Client: How does a binder grip a patch where greasy isoleucines and prolines, many on loops, sit beside charged and polar groups? My target is a bacterial histidine triad nucleotide-binding protein.

The target sequence: MCDCIFCKIVKGDIPSPRLYEDENFIVIRDINPLCKVHDLIITKKHIKSVNEIEKEDEKVFASLFTVAKKIAALENMSESGYRVVVNSGKDSGQAVPHFHAHVLGGEDLKGKLQGM

The starting nanobody, numbered sequentially along its chain: QVQLVESGGGVVQPGRSLRLSCAASGSLSSINFIGWYRQAPGKQRELVASIIIKIDLTNYADSVKGRFTISRDNSKNTMYLQMNSLKPEDTAVYYCYAVRFGGGYYYDGDIKIYWGQGTQVTVSS

Backbone model:
């Protein structure tokens, strides 16, 4: 729980640039971006995946897309468009067992990120 | 394998400038983040400025935005923190740092974090 890489980043044990932070989320850049803008919205609470969201967590996730909207504005993608992707479990390619949503854009994504 | 040595700290009056240097020995080719961190007595550590090396993207803490500039000179394997319009609240020990994720992505247990020894910056009030 406290040992995963995103927990360490949330706690500040690993110095990582933060694009945005509030009481429920931090936002950082993906270090291997798949496109021009590739950001990660990461829950401060260690929730392993969508399948681990509990009823009491629902109010945290109520603002997920509000944060995505803010990130898109900060990245100048509000008009051009962006994709929000959440992977859950092994077959989706979820690499870190800590809930995160990808915000992708800054270029035309049609035909580039199939199956992400 | 990476050693970091800071220099350029000192005592200055408010409103003045300082430039910190961080010389690296060893290769930065596999480093994901570099930057500057500070800690004032009795306060939590603060990430001041950073560069995501792969995309050459700089980021700053809100407290220093517009006043501090991070830069690097790859030919000298050195990064810099230009600190303008210094305030008493900027008083701290400043550390340069480097972070490497083994395997090139966020994996537990493969992370290397390199710290300098720190350089004191004191802004007299």
């Amino acid at each position: 729980m406290c040992d995963c890489i995103f927990c360490k980043i949330v706690k500040g044990d690993i110095p990582s640039p933060r694009l945005y932070e509030d009481e429920n989320f931090i936002v950082i850049r993906d270090i291997n971006p798949l496109c021009k803008v590739h950001d990660l919205i990461i829950t401060k609470k260690h929730i392993k995946s969508v399948n681990e969201i509990e009823k009491e967590d629902e109010k945290v996730f109520a603002s997920l897309f509000t944060v995505a909207k803010k990130i898109a504005a900060l990245e100048n993608m509000s008009e051009s468009g962006y994709r929000v992707v959440v992977n859950s479990g092994k077959d989706s390619g979820q690499a870190v067992p800590h809930f995160h949503a990808h915000v992708l854009g800054g270029e035309d994504l049609k035909g580039k990120l199939q199956g992400m | 394998q990476v050693q970091l040595v800071e220099s350029g700290g000192g005592v200055v009056q408010p409103g003045r400038s300082l430039r910190l240097s961080c010389a690296a020995s060893g290769s930065l080719s596999s480093i994901n983040f570099i930057g500057w961190y500070r800690q004032a007595p009795g306060k939590q550590r603060e990430l001041v400025a950073s560069i995501i090396i792969k995309i050459d993207l700089t980021n700053y803490a809100d407290s220093v935005k517009g006043r501090f500039t991070i830069s690097r000179d790859n030919s000298k394997n050195t990064m810099y923190l230009q600190m303008n319009s210094l305030k008493p609240e900027d008083t701290a020990v400043y550390y340069c740092y480097a972070v490497r994720f083994g395997g090139g992505y966020y994996y537990d247990g493969d992370i290397k974090i390199y710290w300098g020894q720190g350089t004191q910056v004191t802004v007299s009030s």

Consultant: It has to cover the nonpolar surface while leaving polar groups with water or a hydrogen-bond partner. All structures and binding effects here are computed rather than measured.

Client: Do Ser50→Tyr and Lys54→Tyr in the binder's CDR2 loop, with Gly104→Gln in CDR3, weaken the interaction?

Consultant: Yes, they are predicted to weaken it, so the starting design stays. There, Ser50 rests on target Pro17, while Lys54 and the Gly104 backbone hydrogen-bond to target Asn32. The mutant cannot be placed reliably. Added bulk may crowd the site, but no single change can be blamed.

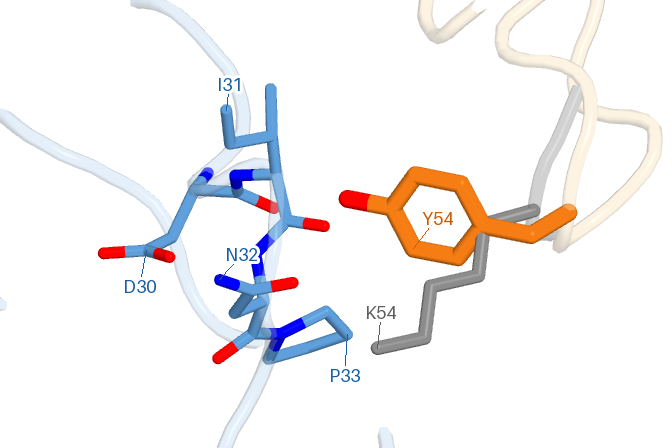
Lys54→Tyr laid onto the earlier pose near target Asp30 to Pro33, with the old side chain gray, the new one orange and target residues blue. Each close-up shows one of several predicted models, with close polar atoms joined by dashes; the text follows the consensus of the predictions, so the two can differ.

Client: Classify Ile52→Phe in CDR2 with Ile111→Ala and Ile113→Thr in CDR3: enhancing, neutral or detrimental?

Consultant: Strongly detrimental to predicted affinity. Ile52 lies against target Pro17 and Arg29, and the CDR3 isoleucines together cover target Ile5, Ile14 and Pro15. Smaller replacements might expose that greasy strip, though there is no trustworthy pose to confirm it.

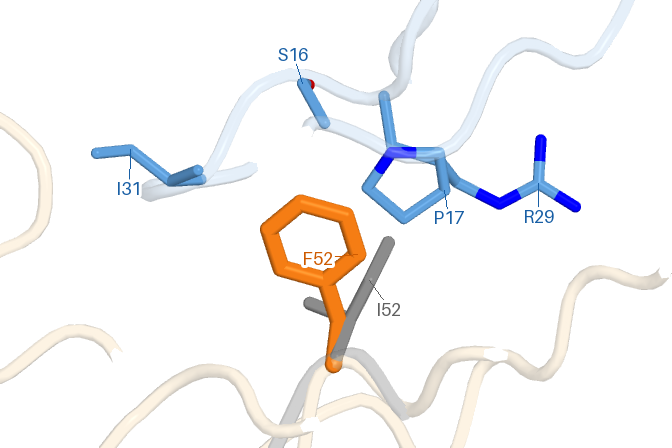
Ile52→Phe laid onto the earlier pose, near target Ser16, Pro17, Arg29 and Ile31.

Client: With Asn32→Gly in CDR1 and Tyr105→Ile in CDR3, does the binder hold more tightly or more loosely?

Consultant: More loosely, by prediction. Binder Asn32 only grazes target Ile31, but Tyr105 spans target Asp30, Ile31 and Asn32 and hydrogen-bonds to the aspartate. An isoleucine side chain cannot make that bond, and glycine may loosen CDR1. Either could matter, as the mutant's placement is uncertain.

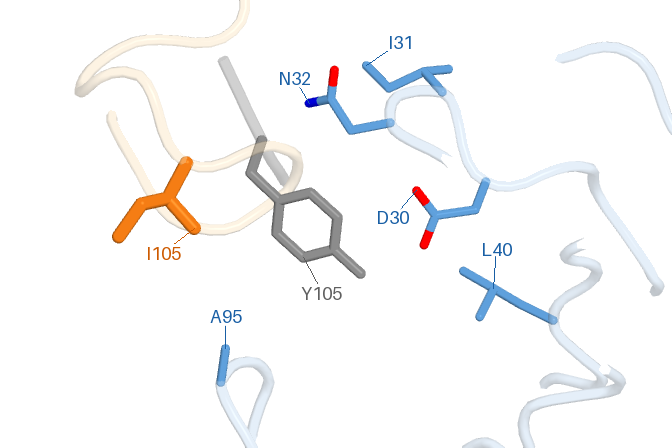
Tyr105→Ile near target Asp30, Ile31 and Asn32.

Client: Categorise Ile111→Val alone: affinity-enhancing, affinity-reducing or affinity-neutral.

Consultant: Affinity-enhancing in the model, making this the best design so far. Isoleucine touches target Ile5 and Ile14, whereas valine, still branched and nonpolar but a carbon smaller, keeps only Ile14. The contacts do not explain the gain.

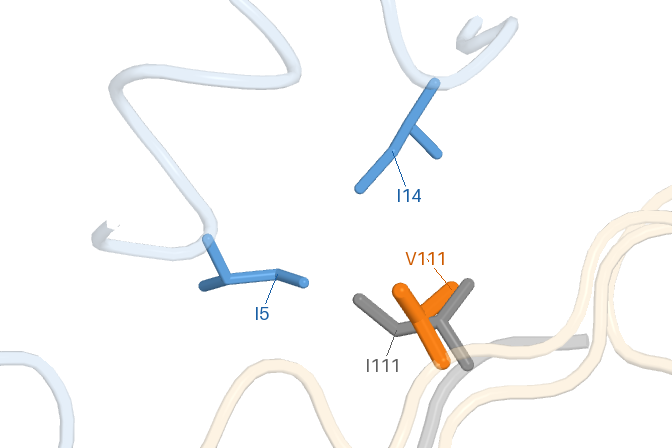
Ile111→Val beside target Ile5 and Ile14.

Client: Does Ser50→Leu retain, exceed or fall short of the binding of that Val111 design?

Consultant: It is predicted to fall short. Leucine meets target Pro17 as serine does, but binder Phe33 loses its contact with that proline. The larger side chain may be competing with its neighbour for room.

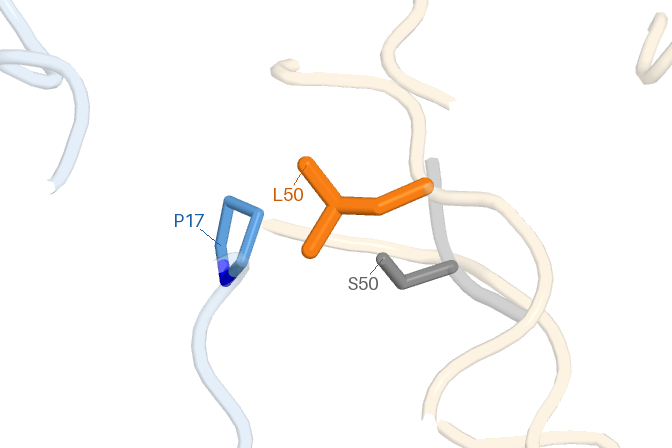
Ser50→Leu beside target Pro17.

Client: Does Leu57→Ile in CDR2 weaken the interaction?

Consultant: No, the modelled interaction is essentially unaffected. Leucine just brushes target Arg29, isoleucine settles against it, and binder Phe101 gains target Ile9. These extra contacts bring no clear benefit, so Leu57 stays.

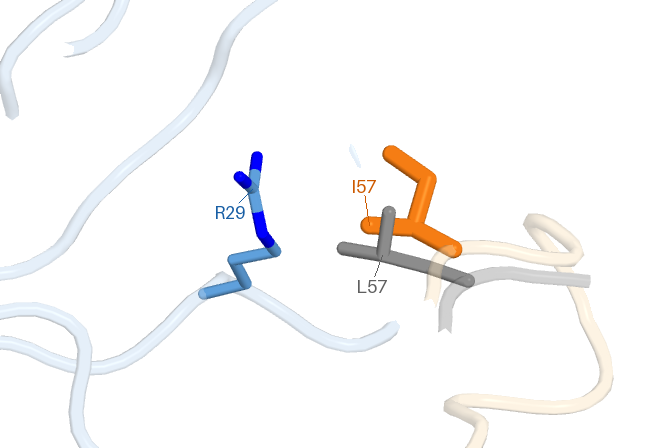
Leu57→Ile beside target Arg29.

Client: How would you classify Phe33→Pro in CDR1 with Tyr106→His in CDR3?

Consultant: As very detrimental to predicted binding. Phe33 covers target Ser16, Pro17 and Ile31. Tyr106 sits in a hydrophobic pocket of target Ile5, Phe6, Ile9, Ile28, Ile31 and Leu40, and hydrogen-bonds to the target's Arg29 backbone. No dependable pose emerges for the mutant. Histidine is probably too small and polar for the pocket, and proline may distort CDR1.

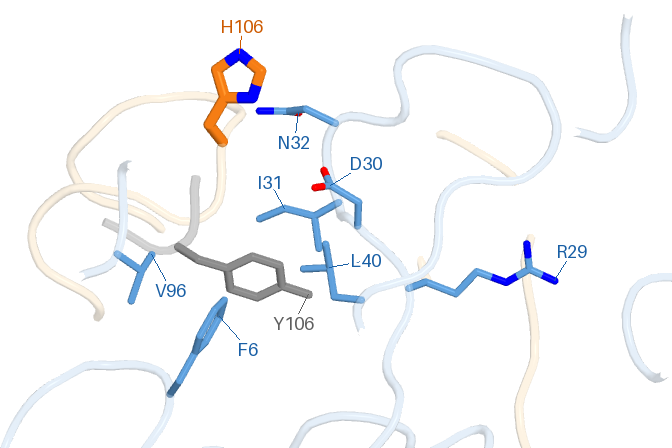
Tyr106→His laid onto the earlier pose, near target Phe6, Arg29, Ile31 and Leu40.

Client: Is binding tighter or looser with Ser50→Tyr and Ile55→Thr in CDR2, plus Tyr97→Phe in CDR3?

Consultant: Far looser, the prediction says. Beforehand, Ser50 meets target Pro17, Ile55 skims target Pro33 and Tyr97 leans on target Pro15. The new arrangement is unresolved. Each mutant with a bulkier residue 50 has fared worse, which suggests limited room, though the other changes may contribute.

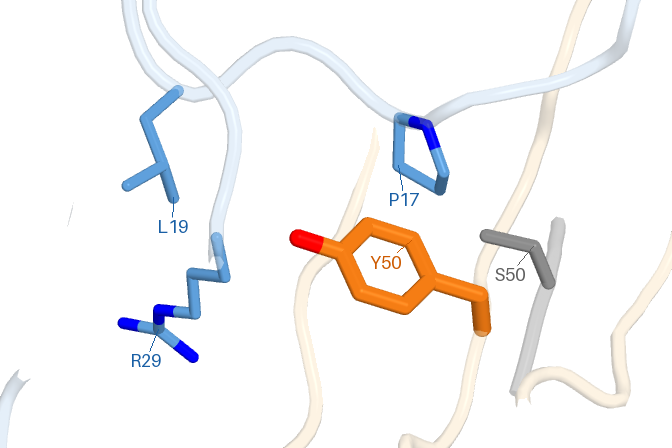
Ser50→Tyr near target Pro17, Leu19 and Arg29.

Client: Categorise the effect on affinity of Phe33→Leu, Tyr106→Glu and Val111→Thr together.

Consultant: Sharply affinity-reducing, as computed. The binder gives up the ring over target Pro17, the ring in the pocket and a purely nonpolar partner for target Ile14. Burying glutamate's charge among hydrocarbons should be costly, but without a reliable pose that remains an inference.

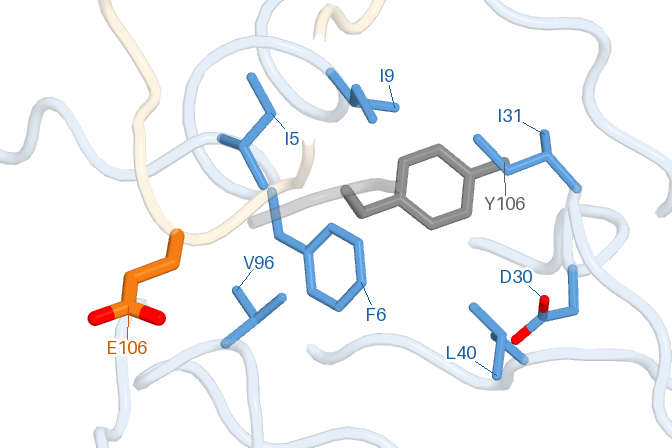
Tyr106→Glu laid onto the earlier pose, near target Ile5, Phe6, Ile9, Ile31 and Leu40.

Client: Does Tyr97→Met with Gly104→Glu match, exceed or fall short of the best design so far?

Consultant: Its expected binding falls short. Tyr97's contact with target Pro15 and Gly104's backbone bond to target Asn32 both disappear, neither replacement finds a lasting partner, and the binder shifts. Glycine may permit a turn that larger residues resist, and flexible methionine may cover proline less well than a ring.

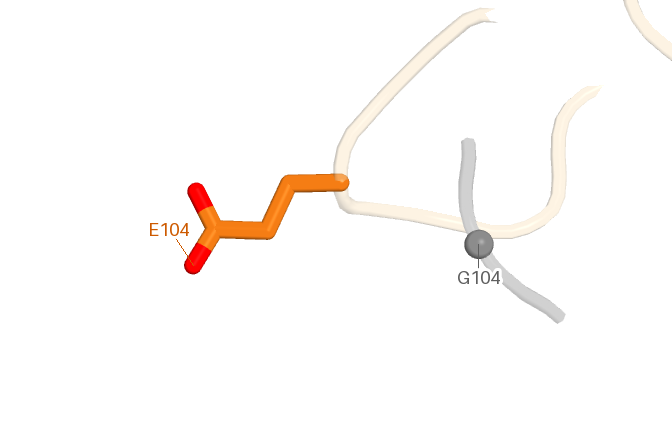
Gly104→Glu with the old binder laid onto the new pose, and no target residue close enough to draw.

Client: Does Phe33→Thr with Phe101→Tyr in CDR3 weaken the interaction?

Consultant: No, the predicted interaction tightens, and both changes carry forward. Tyr101 keeps phenylalanine's contacts with target Ile5 and Ile31 and adds Ile14. Thr33 gives up target Ser16 and Pro17 and scarcely reaches Ile31. Meanwhile binder Leu47, in the framework, picks up target Pro17, and binder Asn32 and Ile52 close on target Ile31, although Lys54 loses its bond to target Asn32. The gain may come from this repacking, and neither change earns sole credit.

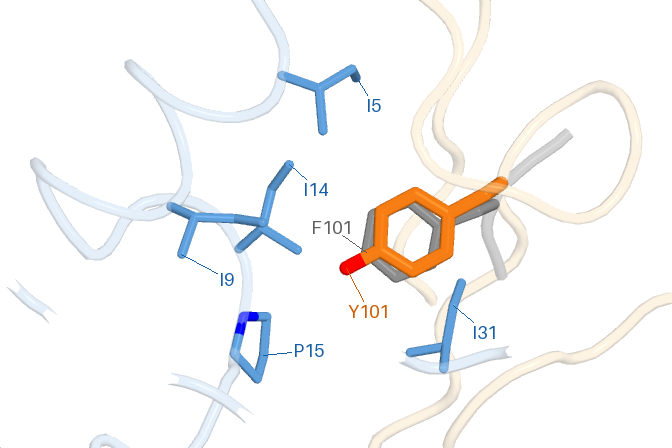
Phe101→Tyr near target Ile5, Ile14 and Ile31.

Client: Classify Thr33→Tyr on that new design: enhancing, neutral or detrimental?

Consultant: Detrimental, in the prediction. Tyrosine reaches target Pro15, Ser16, Pro17 and Ile31, well beyond threonine, but binder Leu47, Asn59 and Val99 lose target Ser16, Pro17 and Pro15 respectively. In this setting the ring seems to gain contacts at its neighbours' expense.

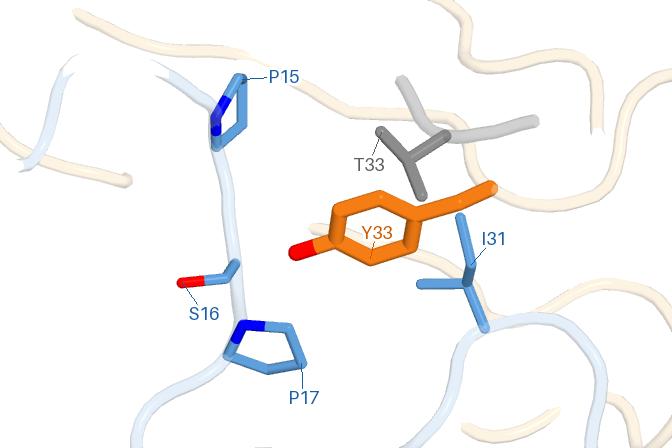
Thr33→Tyr near target Pro15, Ser16, Pro17 and Ile31.

Client: Does the CDR3 mutant Tyr107→Ser bind more tightly or more loosely?

Consultant: Neither; it is expected to bind about as well, so the best design so far stands. Serine touches target Ala95 just as tyrosine does, while binder Tyr106 loses target Ile5. The ring at 107 appears dispensable.

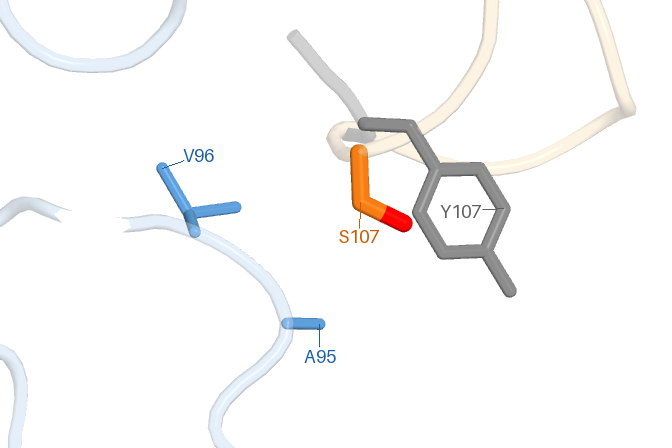
Tyr107→Ser near target Ala95 and Val96.

Client: Categorise Thr33→Tyr and Tyr107→Ser combined with Asp108→Ser, also in CDR3.

Consultant: Affinity-enhancing by prediction, and all three carry forward. Unlike threonine, Tyr33 covers target Pro15, Ser16 and Ile31, and this time it hydrogen-bonds to the Pro15 backbone. Ser107 keeps target Ala95, Lys54 slips off target Asn32, and binder residue 108 has no stable contact before or after. Trimming CDR3 and removing a charge may let Tyr33 seat differently, but Asp108→Ser never appears alone, so the credit belongs to the combination.

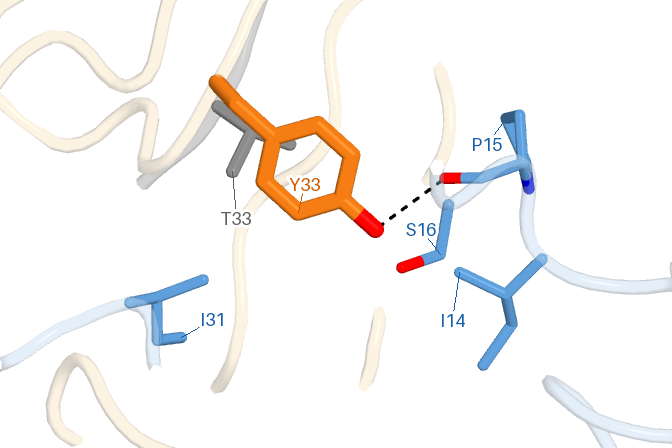
Thr33→Tyr near target Ile14, Pro15, Ser16 and Ile31.

Client: Does Tyr101→Phe with Tyr106→Phe retain, exceed or fall short of that design's binding?

Consultant: It retains the modelled binding, and the tyrosines stay. Phe101 keeps the same partners. Phe106 still fills the pocket but lacks tyrosine's bonds to the backbone of target Arg29 and Ile31. Ring packing seems to matter more than the hydroxyls, though a regained bond from binder Lys54 to target Asn32 may compensate.

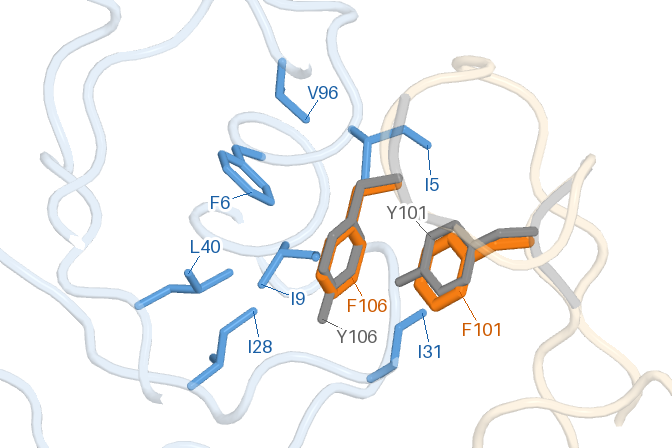
Tyr106→Phe and Tyr101→Phe among target Ile5, Phe6, Ile9, Ile28, Ile31 and Leu40.

Client: Do Ile52→Phe, Tyr97→Trp and Tyr105→Pro weaken the interaction?

Consultant: Yes, the predicted loss is large. Phe52 keeps target Ile31 and adds Arg29, and Trp97 stays on target Pro15. Pro105, however, abandons target Asp30, Ile31 and Asn32 and merely skims Ala95, while binder Tyr33 loses target Pro15 and Ile31. Losing Tyr105's ring and hydrogen bond is a plausible cause, though it is not isolated.

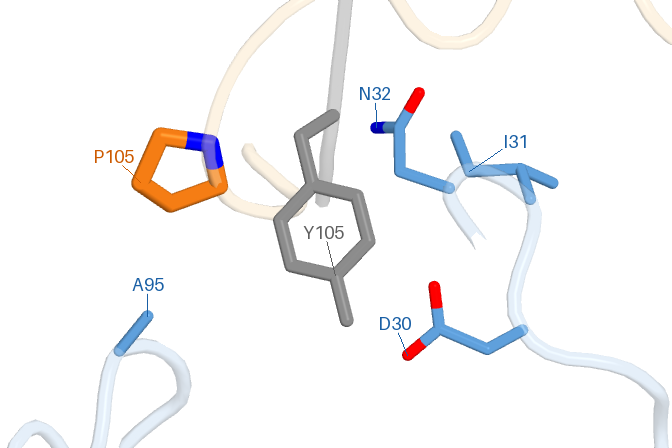
Tyr105→Pro near target Asp30, Ile31, Asn32 and Ala95.

Client: Classify the effect of Gly109→Asp with Asp110→Tyr in CDR3.

Consultant: Strongly detrimental to computed affinity. Both original residues lightly touch target Ile5. Asp109 finds no steady partner, and although Tyr110 engages target Ile5, Ala95 and Val96, the binder shifts and Tyr33 leaves target Pro15 and Ser16. The new ring, or the loss of glycine's flexibility, may pull the interface out of register.

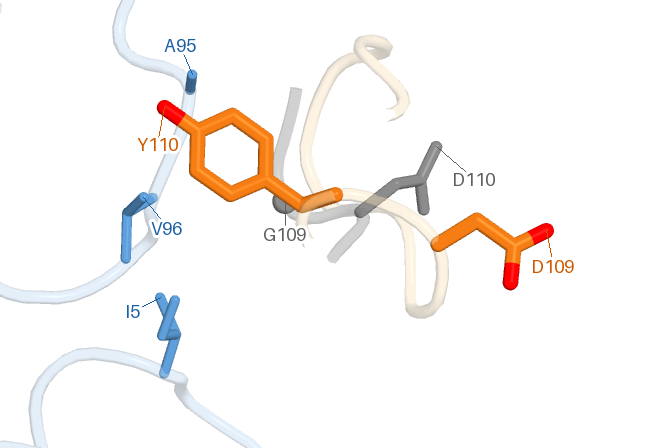
Asp110→Tyr and Gly109→Asp near target Ile5, Ala95 and Val96, with the old binder laid onto the new pose.

Client: Which design is best overall?

Consultant: The one that differs from the start by Phe33→Tyr, Phe101→Tyr, Tyr107→Ser, Asp108→Ser and Ile111→Val. Its predicted binding is far better, and its interface is confidently modelled.

Its sequence: QVQLVESGGGVVQPGRSLRLSCAASGSLSSINYIGWYRQAPGKQRELVASIIIKIDLTNYADSVKGRFTISRDNSKNTMYLQMNSLKPEDTAVYYCYAVRYGGGYYSSGDVKIYWGQGTQVTVSS

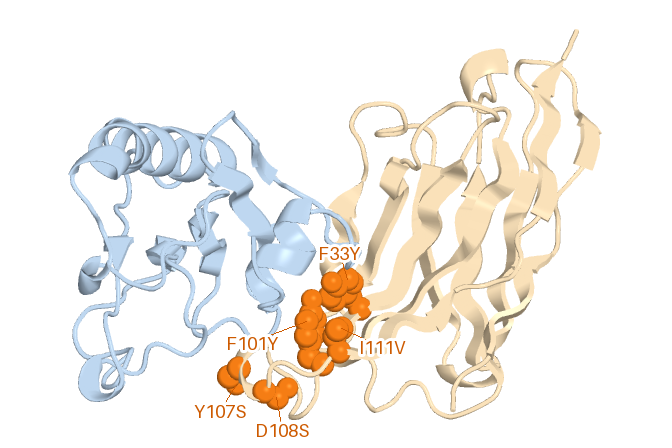
The whole final complex, with the target pale blue, the binder pale orange and side chains that differ from the start as orange spheres.

Client: What does this target want from a binder?

Consultant: The predictions favor an aromatic core in CDR3: tyrosine or phenylalanine at 106 for the hydrophobic pocket, either ring at 101 over target Ile5, Ile14 and Ile31, and Gly104 and Tyr105 to bond with target Asn32 and Asp30. Binder Tyr97, Val99, Val111, Ile113 and Trp115 give largely nonpolar cover to target Ile14 and Pro15, with valine preferred to isoleucine at 111. Binder Leu47 and Asn59 cover target Pro17. Tyr33 can bond to the target backbone, but is favored here only alongside Ser107 and Ser108.

They disfavor bulk at binder position 50. Less certainly, since the changes come in groups, they also disfavor histidine or glutamate at 106, phenylalanine at 52, and replacing Gly104, Tyr105 or the Gly109 and Asp110 pair. Judge each new contact by what its neighbours give up for it.